# Fitting a Minibinder to an MBL Fold Metallo-Hydrolase

How can a small protein cover an oily patch while accommodating the charges around it? This mostly helical site on an MBL fold metallo-hydrolase poses that problem, with methionine, valine and leucine lying among acidic and basic side chains. All structures and outcomes here are computed, not measured.

Target sequence: MKPKIEEIDFGKVVINGENYRDKDLIVYWDGTIETREKSHTFSEKDFKSILKKKPETVIISTGFYDCVKVDNMIDVLGRLHKVKVIKSRTQEACKTFNELEGKIAIFIHPTC

Starting binder, 64 residues: QNEELREILEDMILLYQRYLSFRRQRNANGGEQGEEEEEEEEEDYKEELKELFAAYAKAAKQQQ

Co-folded model of the target and the binder:
């Protein structure tokens, strides 16, 4: 069952009652939650890792202040693999994840 | 019209440049670890390039 992002504040994400602080998250429609050390980059390698689960849509949060650099190769790969790519600031991205149905994956950068 | 062909061509150029960068780094990593992962990554690039070329050829034929 697709998890719901219950709270998103600067540096804090709550999913299924669990608090995640100051970490980047990748949340999948099947309930899988991955963490990584915070970074202001979202790379081709990061995207390819998500594609292994064969999502229909990948939402990439760019941070509360749009500080995440998203590799332009990701647009190429999205078109090639027929995966919809949505980029927005973190609060909007989390809202979109909660609203969309289907095989949705989201990258959450909960700080800058 | 030509906007689709141009977009596919630009995608091919970027992907090919990333492939060449990958090849240079793979060659520079003499005595490397994780060779199986690098082999898989190289095959991914090759398959992606083949797919883009096929998409370009299809789009070009539809504009004849």
């Amino acid at each position: 069952m697709k998890p719901k992002i219950e709270e998103i504040d600067f540096g804090k994400v709550v999913i299924n009652g669990e608090n995640y602080r100051d970490k980047d998250l990748i949340v999948y429609w099947d309930g899988t939650i991955e963490t990584r050390e915070k970074s202001h980059t979202f790379s081709e390698k990061d995207f390819k890792s998500i594609l292994k689960k064969k999502p229909e849509t990948v939402i990439i949060s760019t941070g509360f202040y749009d500080c995440v650099k998203v590799d332009n190769m990701i647009d190429v790969l999205g078109r090639l693999h027929k995966v919809k790519v949505i980029k927005s600031r973190t609060q909007e991205a989390c809202k979109t994840f909660n609203e969309l149905e289907g095989k949705i994956a989201i990258f959450i950068h909960p700080t800058c | 019209q030509n906007e689709e062909l141009r977009e596919i061509l630009e995608d091919m150029i970027l992907l090919y440049q990333r492939y060449l960068s990958f090849r240079r780094q793979r060659n520079a990593n003499g005595g490397e670890q994780g060779e199986e992962e690098e082999e898989e990554e190289e095959e991914d690039y090759k398959e992606e390039l083949k797919e883009l070329f096929a998409a370009y050829a299809k789009a070009a034929k539809q504009q004849q």

From the binder's first helix, Leu14 and Leu15 rest on target Met73, Glu7 and Asp11 pair with target Arg79, and Arg18 pairs with target Glu44 and Asp71. From the second, Tyr45 hydrogen-bonds to target Glu44, Glu48 engages target Lys48 and His81, and Leu52 lies against target Leu80.

Every replacement is in the binder. Each mutant is made from and compared with the reference, the best design up to that point.

## Mutant 1

Does changing glutamate 7 to glutamine reduce binding to the target?

Prediction: No, it increases it. Glu7, in the first helix, lies against target Arg79 and forms a salt bridge with it. Glutamine, similar in size but neutral, keeps the packing and gives up the bridge, so the contacts do not explain the gain. This mutant becomes the reference.

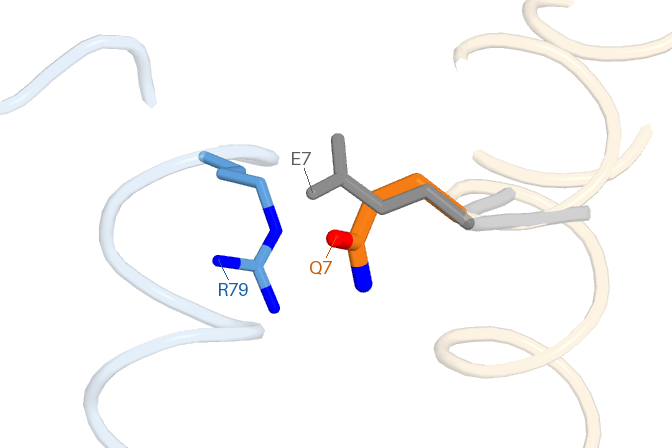
Glutamate 7 to glutamine beside target Arg79, with the old side chain gray, the new one orange and the target blue. Each close-up shows one of several predicted models, with close polar atoms joined by dashes; the text goes by what most predictions agree on, which may be fewer bonds.

## Mutant 2

True or false: compared with the reference, tyrosine 45 to lysine changes binding very little.

Prediction: False; binding deteriorates sharply. The tyrosine's hydrogen bond to target Glu44 disappears. Lysine could in principle pair with that acid, but instead sits near target Lys48, so repulsion probably compounds the loss. Binder Leu14 also leaves target Asn72, while Leu15 gains contact with target Val76.

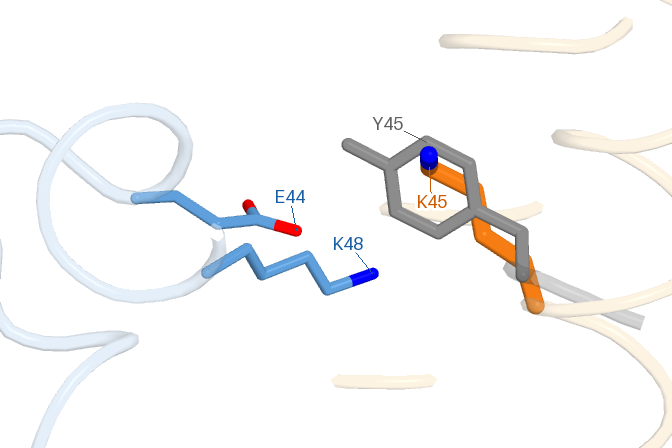
Tyrosine 45 to lysine, with target Glu44 and Lys48.

## Mutant 3

Is the mutant with glutamine 7 to tyrosine and aspartate 11 to valine a stronger binder?

Prediction: No, it is far weaker, and the model cannot place it reliably. In the reference, both positions meet target Arg79, and Asp11 also touches target Val76. Valine cannot keep the aspartate's salt bridge, and tyrosine adds bulk. Either could be responsible.

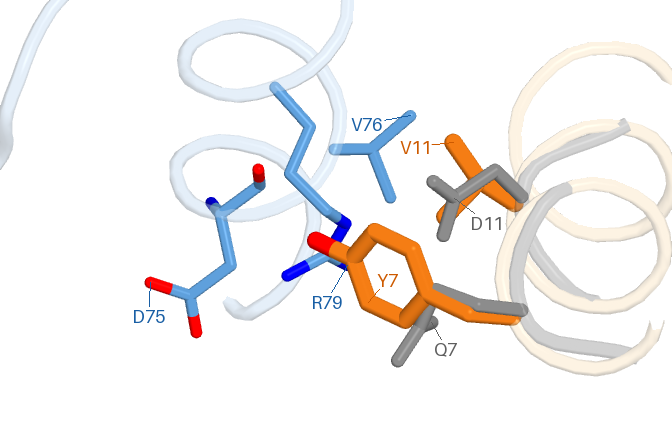
Glutamine 7 to tyrosine and aspartate 11 to valine, laid onto the reference pose near target Asp75, Val76 and Arg79.

## Mutant 4

Does changing glutamine 33 to glutamate reduce binding?

Prediction: No, binding holds. This loop position makes no lasting contact with the target in either form, so the new charge has no evident partner. The reference keeps Gln33.

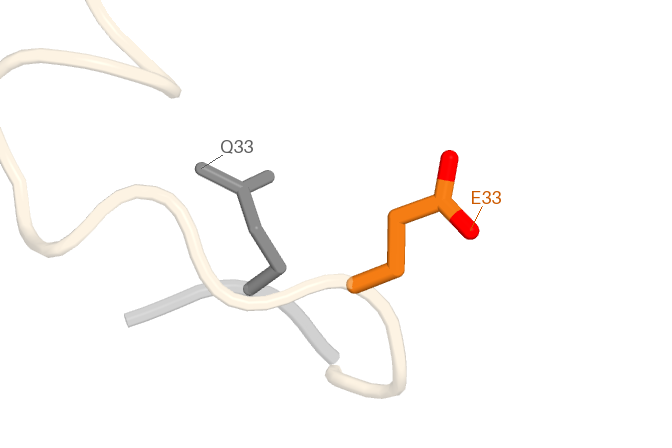
Glutamine 33 to glutamate, with no target residue close enough to draw.

## Mutant 5

True or false: leucine 14 to phenylalanine, together with glutamate 48 to arginine, leaves binding much the same.

Prediction: False; binding falls steeply. Phe14 keeps the leucine's contacts with target Asn72 and Met73 and adds Val76. Arg48 lies against target Leu77 and Leu80, but loses the hydrogen bond to His81 and puts a positive charge beside Lys48, formerly a salt-bridge partner. Binder Tyr45 also loses its bond to target Glu44. Charge reversal is a plausible cause, though neither replacement is tested alone.

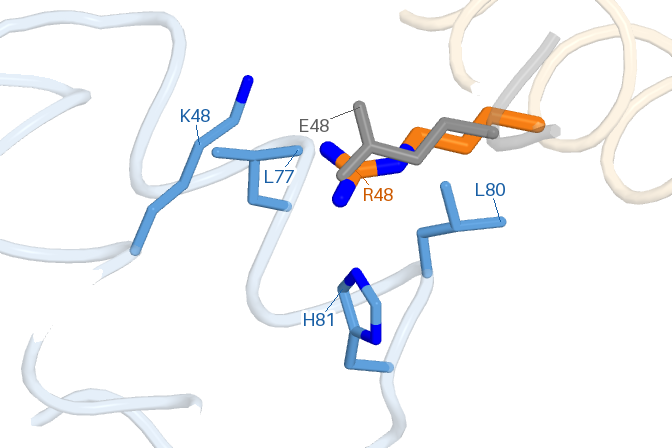
Glutamate 48 to arginine among target Lys48, Leu77, Leu80 and His81.

## Mutant 6

Is the alanine 57 to glutamine mutant a stronger binder?

Prediction: No, it binds about as well. Both residues suit a helix, and at this point on the second helix neither engages the target consistently. The reference is unchanged.

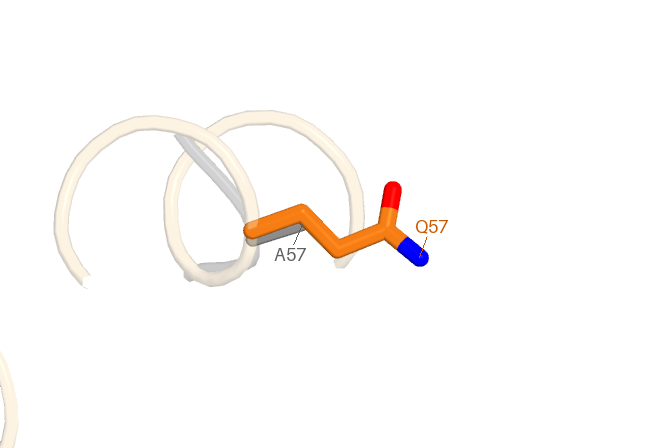
Alanine 57 to glutamine, with no target residue near enough to show.

## Mutant 7

Does combining aspartate 11 to leucine with glutamate 48 to glutamine reduce binding?

Prediction: Yes, it reduces it greatly. Leu11 touches target Asp75, Val76 and Arg79, but cannot form a salt bridge. Gln48 stays on target Leu80 while losing the links to Lys48 and His81. Binder Glu4 now pairs with target Arg79, but binder Arg18 parts from target Glu44. The new contacts apparently cannot repay the lost polar ones.

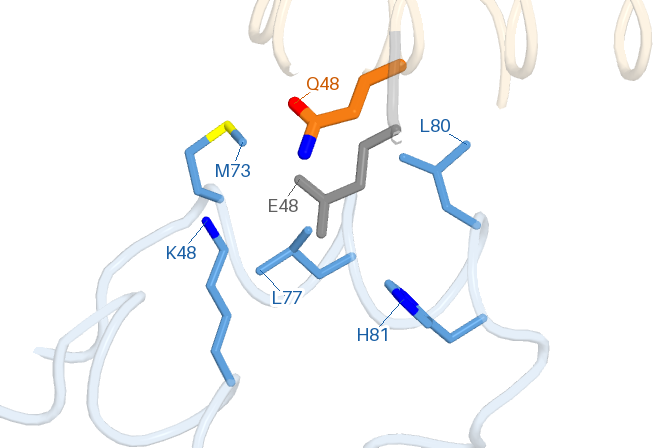
Glutamate 48 to glutamine, with target Lys48, Met73, Leu77, Leu80 and His81.

## Mutant 8

True or false: aspartate 11 to isoleucine has little effect on binding.

Prediction: False; binding deteriorates severely, and no dependable bound structure emerges. Isoleucine might seem a good neighbor for target Val76, but it removes the charge that pairs with target Arg79. This single replacement shows that position 11 matters, probably through that salt bridge, although the branched side chain may also fit poorly.

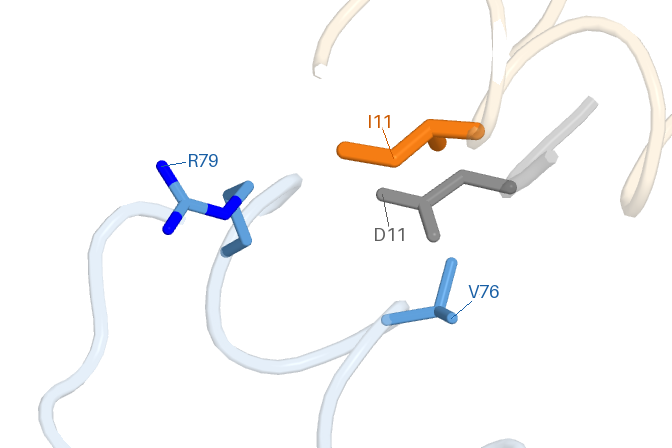
Aspartate 11 to isoleucine beside target Val76 and Arg79.

## Mutant 9

Is the mutant with glutamine 7 to arginine and arginine 18 to lysine a stronger binder?

Prediction: No, it is much weaker. Lys18 preserves the arginine's salt bridges to target Glu44 and Asp71 and its contact with Met73. Arg7 still touches target Arg79, but now brings a like charge, making it the likelier culprit, though this is unproven. Binder Leu14 also slips off target Asn72 and Met73, and binder Glu48 loses its bond to target His81.

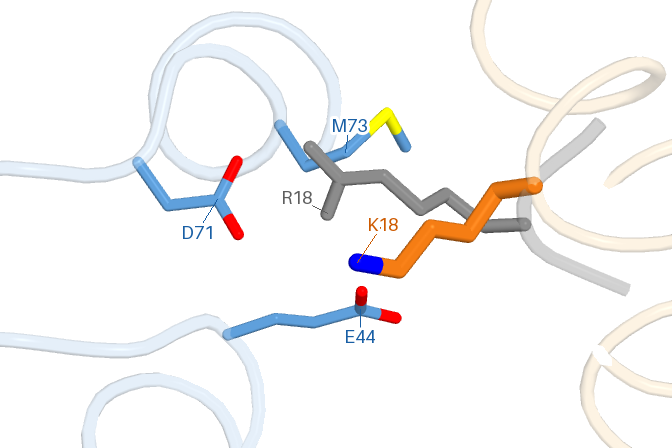
Arginine 18 to lysine, with target Glu44, Asp71 and Met73.

## Mutant 10

Does changing glutamine 7 to glutamate and tyrosine 45 to threonine reduce binding?

Prediction: Yes, drastically, leaving the binder's placement uncertain. Glu7 merely restores the starting residue beside target Arg79, so only Thr45 separates this mutant from the starting design. That points to the loss of tyrosine: threonine also has a hydroxyl, but is probably too short to reach target Glu44.

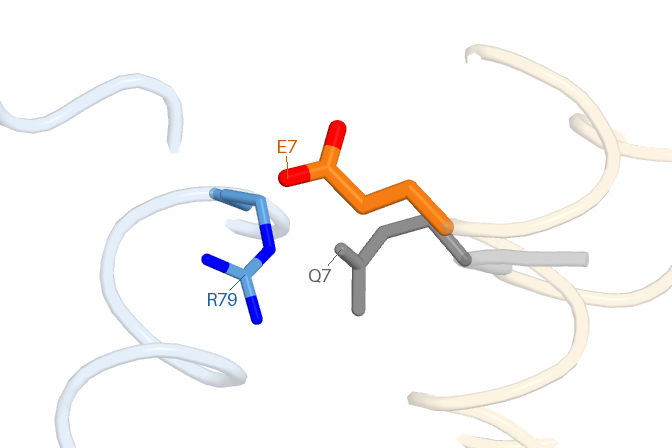
Glutamine 7 to glutamate beside target Arg79.

## Mutant 11

True or false: glutamate 48 to aspartate, together with alanine 55 to aspartate, changes binding very little.

Prediction: False; binding improves. The shorter Asp48 still rests on target Leu80 and hydrogen-bonds to His81, although the salt bridge to target Lys48 is gone. Asp55 grazes Leu80, where alanine had no regular contact, and binder Glu51 now settles against it too. A closer fit around Leu80 may help, but the credit cannot be divided. Both replacements enter the reference.

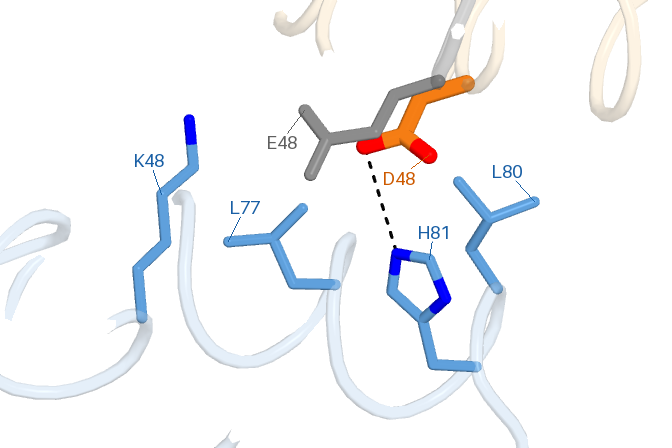
Glutamate 48 to aspartate among target Lys48, Leu77, Leu80 and His81.

## Mutant 12

Is the mutant with leucine 15 to valine and arginine 18 to methionine a stronger binder?

Prediction: No, it is far weaker. The smaller Val15 still meets target Met73. Neutral Met18 only brushes target Glu44 and Met73, and the salt bridges to Glu44 and Asp71 vanish. Binder Asp48 also loses its bond to target His81. Leaving the target's acids without their positive partner probably hurts, though valine may contribute.

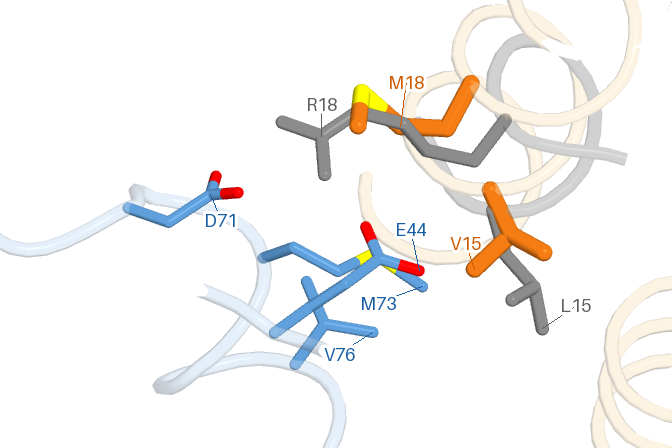
Leucine 15 to valine and arginine 18 to methionine, with target Glu44, Asp71, Met73 and Val76.

## Mutant 13

Does combining glutamate 41 to phenylalanine with leucine 52 to glutamine reduce binding?

Prediction: Yes, by a wide margin. Phe41 just skims target Glu44, from a position that had no stable contact. Gln52 remains on target Leu80, but a polar amide is presumably a poorer cover for it than leucine. Binder Leu14 shifts from target Asn72 and Met73 to Val76, and a salt bridge gained between binder Asp48 and target Lys48 does not rescue the pair.

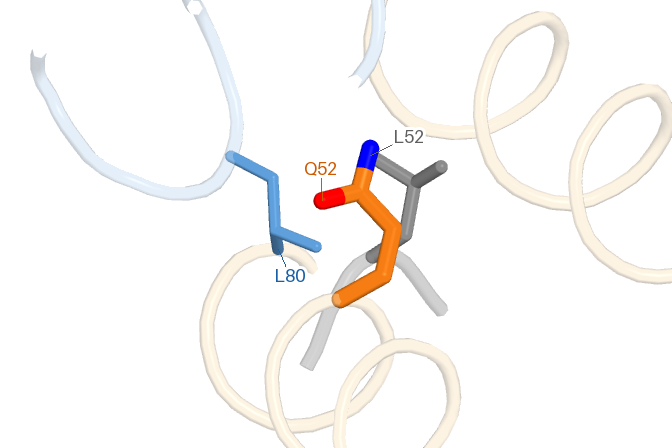
Leucine 52 to glutamine beside target Leu80.

## Mutant 14

True or false: leucine 15 to tyrosine leaves binding nearly unchanged.

Prediction: False; binding deteriorates. Tyrosine keeps the contact with target Met73, reaches Leu77 and hydrogen-bonds to target Lys48. However, neighboring binder Leu14 loses target Asn72. The large ring may disturb how the first helix sits, so added contacts need not mean a better fit.

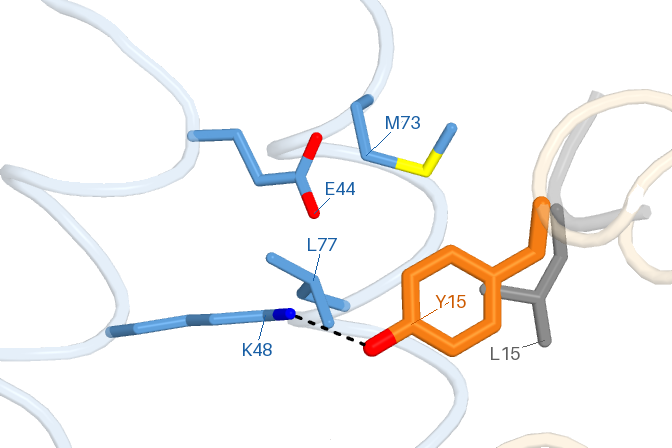
Leucine 15 to tyrosine among target Glu44, Lys48, Met73 and Leu77.

## Mutant 15

Is the mutant with aspartate 44 to glutamate and leucine 52 to isoleucine a stronger binder?

Prediction: Yes, stronger. Binder Asp44 has no persistent target contact, whereas the longer glutamate just reaches target Lys48 and Lys52. Ile52 keeps a hydrophobic side chain on target Leu80, with different branching. Charge attraction, better packing or both could explain the gain. This mutant becomes the reference.

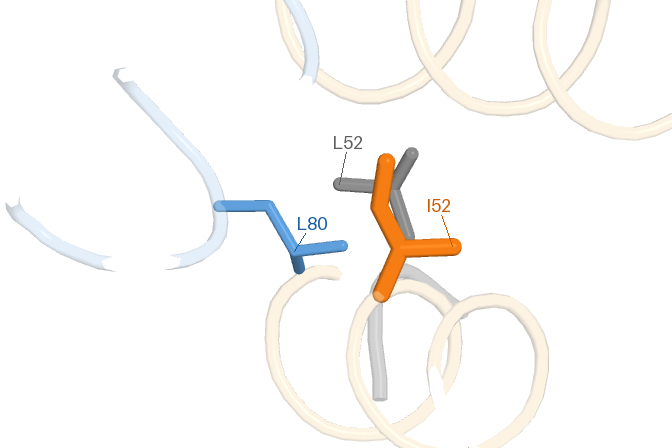
Leucine 52 to isoleucine beside target Leu80.

## Mutant 16

Does changing glutamine 33 to glutamate and lysine 46 to glutamate reduce binding?

Prediction: No, binding holds. Neither the loop position nor position 46 in the second helix keeps contact with the target, before or after, which may be why even a charge reversal is tolerated. The reference stays as it is.

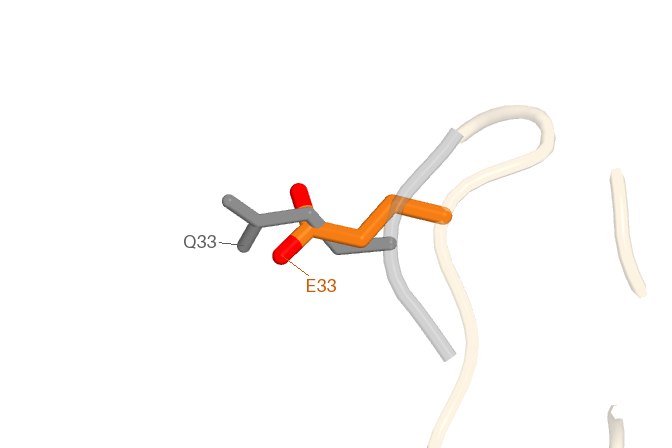
Glutamine 33 to glutamate, with no target residue within drawing range.

## Mutant 17

True or false: glutamine 33 to glutamate, together with glutamate 36 to alanine, changes binding very little.

Prediction: True. The pair effectively moves a negative charge from the second helix into the loop, and neither position engages the target in either design. Neither replacement is carried forward.

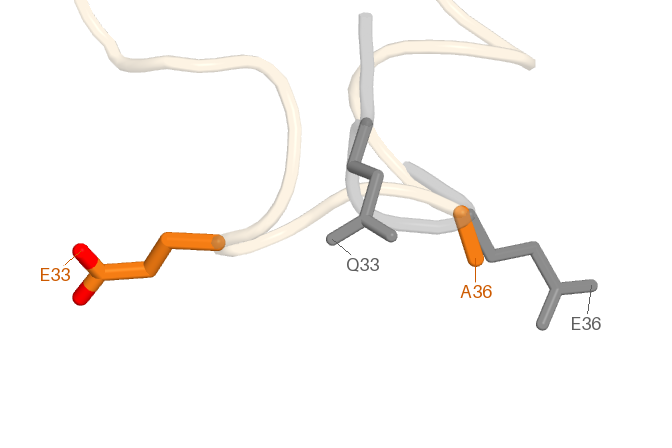
Glutamine 33 to glutamate and glutamate 36 to alanine, with the reference laid onto the mutant's pose and no target residue close enough to draw.

## Mutant 18

Is the mutant with aspartate 11 to leucine and aspartate 48 to phenylalanine a stronger binder?

Prediction: No, it is far weaker, with no trustworthy bound arrangement. The new side chains might suit target Val76 and Leu80, but they cannot supply the salt bridge to Arg79 or the hydrogen bond to His81. Losing polar anchors on both helices is a likely explanation.

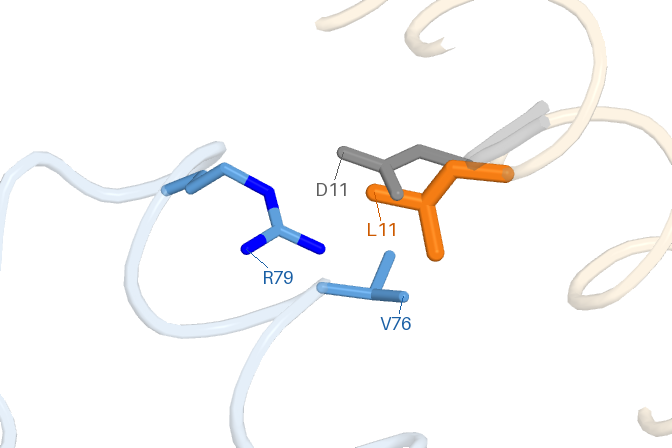
Aspartate 11 to leucine, laid onto the reference pose near target Val76 and Arg79.

## The final design

Mutant 15 is the best overall, with a confidently modelled interface and predicted binding far better than the start. It carries glutamate 7 to glutamine, aspartate 44 to glutamate, glutamate 48 to aspartate, leucine 52 to isoleucine and alanine 55 to aspartate. In its model, the unchanged binder Glu40 also forms a salt bridge with target Lys52.

Final sequence: QNEELRQILEDMILLYQRYLSFRRQRNANGGEQGEEEEEEEEEEYKEDLKEIFADYAKAAKQQQ

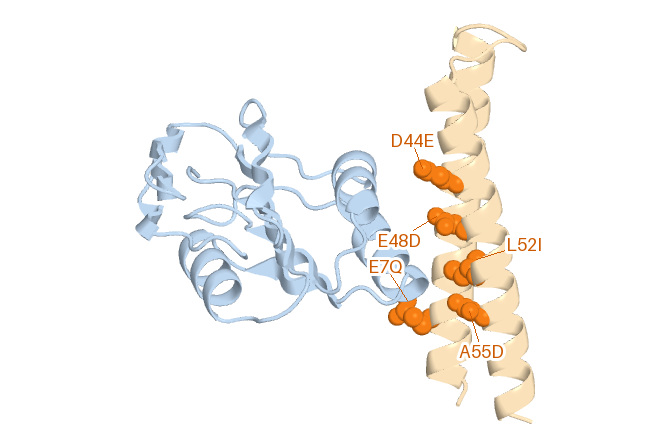
The final complex, with the target pale blue, the binder pale orange and the side chains that differ from the start as orange spheres.

## What this target wants

The predictions favor moderately sized hydrophobic residues over the oily patch: binder Leu14 and Leu15 on target Met73, and isoleucine or leucine at binder position 52 on target Leu80.

Around these, they favor matched polar partners. Binder Asp11 pairs with target Arg79, while neutral glutamine does better than glutamate at position 7. Binder Arg18 supplies a positive charge for target Glu44 and Asp71, and Tyr45 reaches the same glutamate with its hydroxyl. An acid at binder position 48 hydrogen-bonds to target His81, and acids at 40 and 44 lie near the target's lysines. Replacements at binder positions 33, 36, 46 and 57 make little predicted difference.

The clearest things to avoid, each tested alone, are isoleucine at binder position 11, tyrosine at 15 and lysine at 45. Paired replacements also suggest avoiding other hydrophobic residues at 11, positive charges at 7 or 48, a neutral residue at 18 and a polar one at 52. Extra contacts are not predicted to help when they come at the expense of these pairings.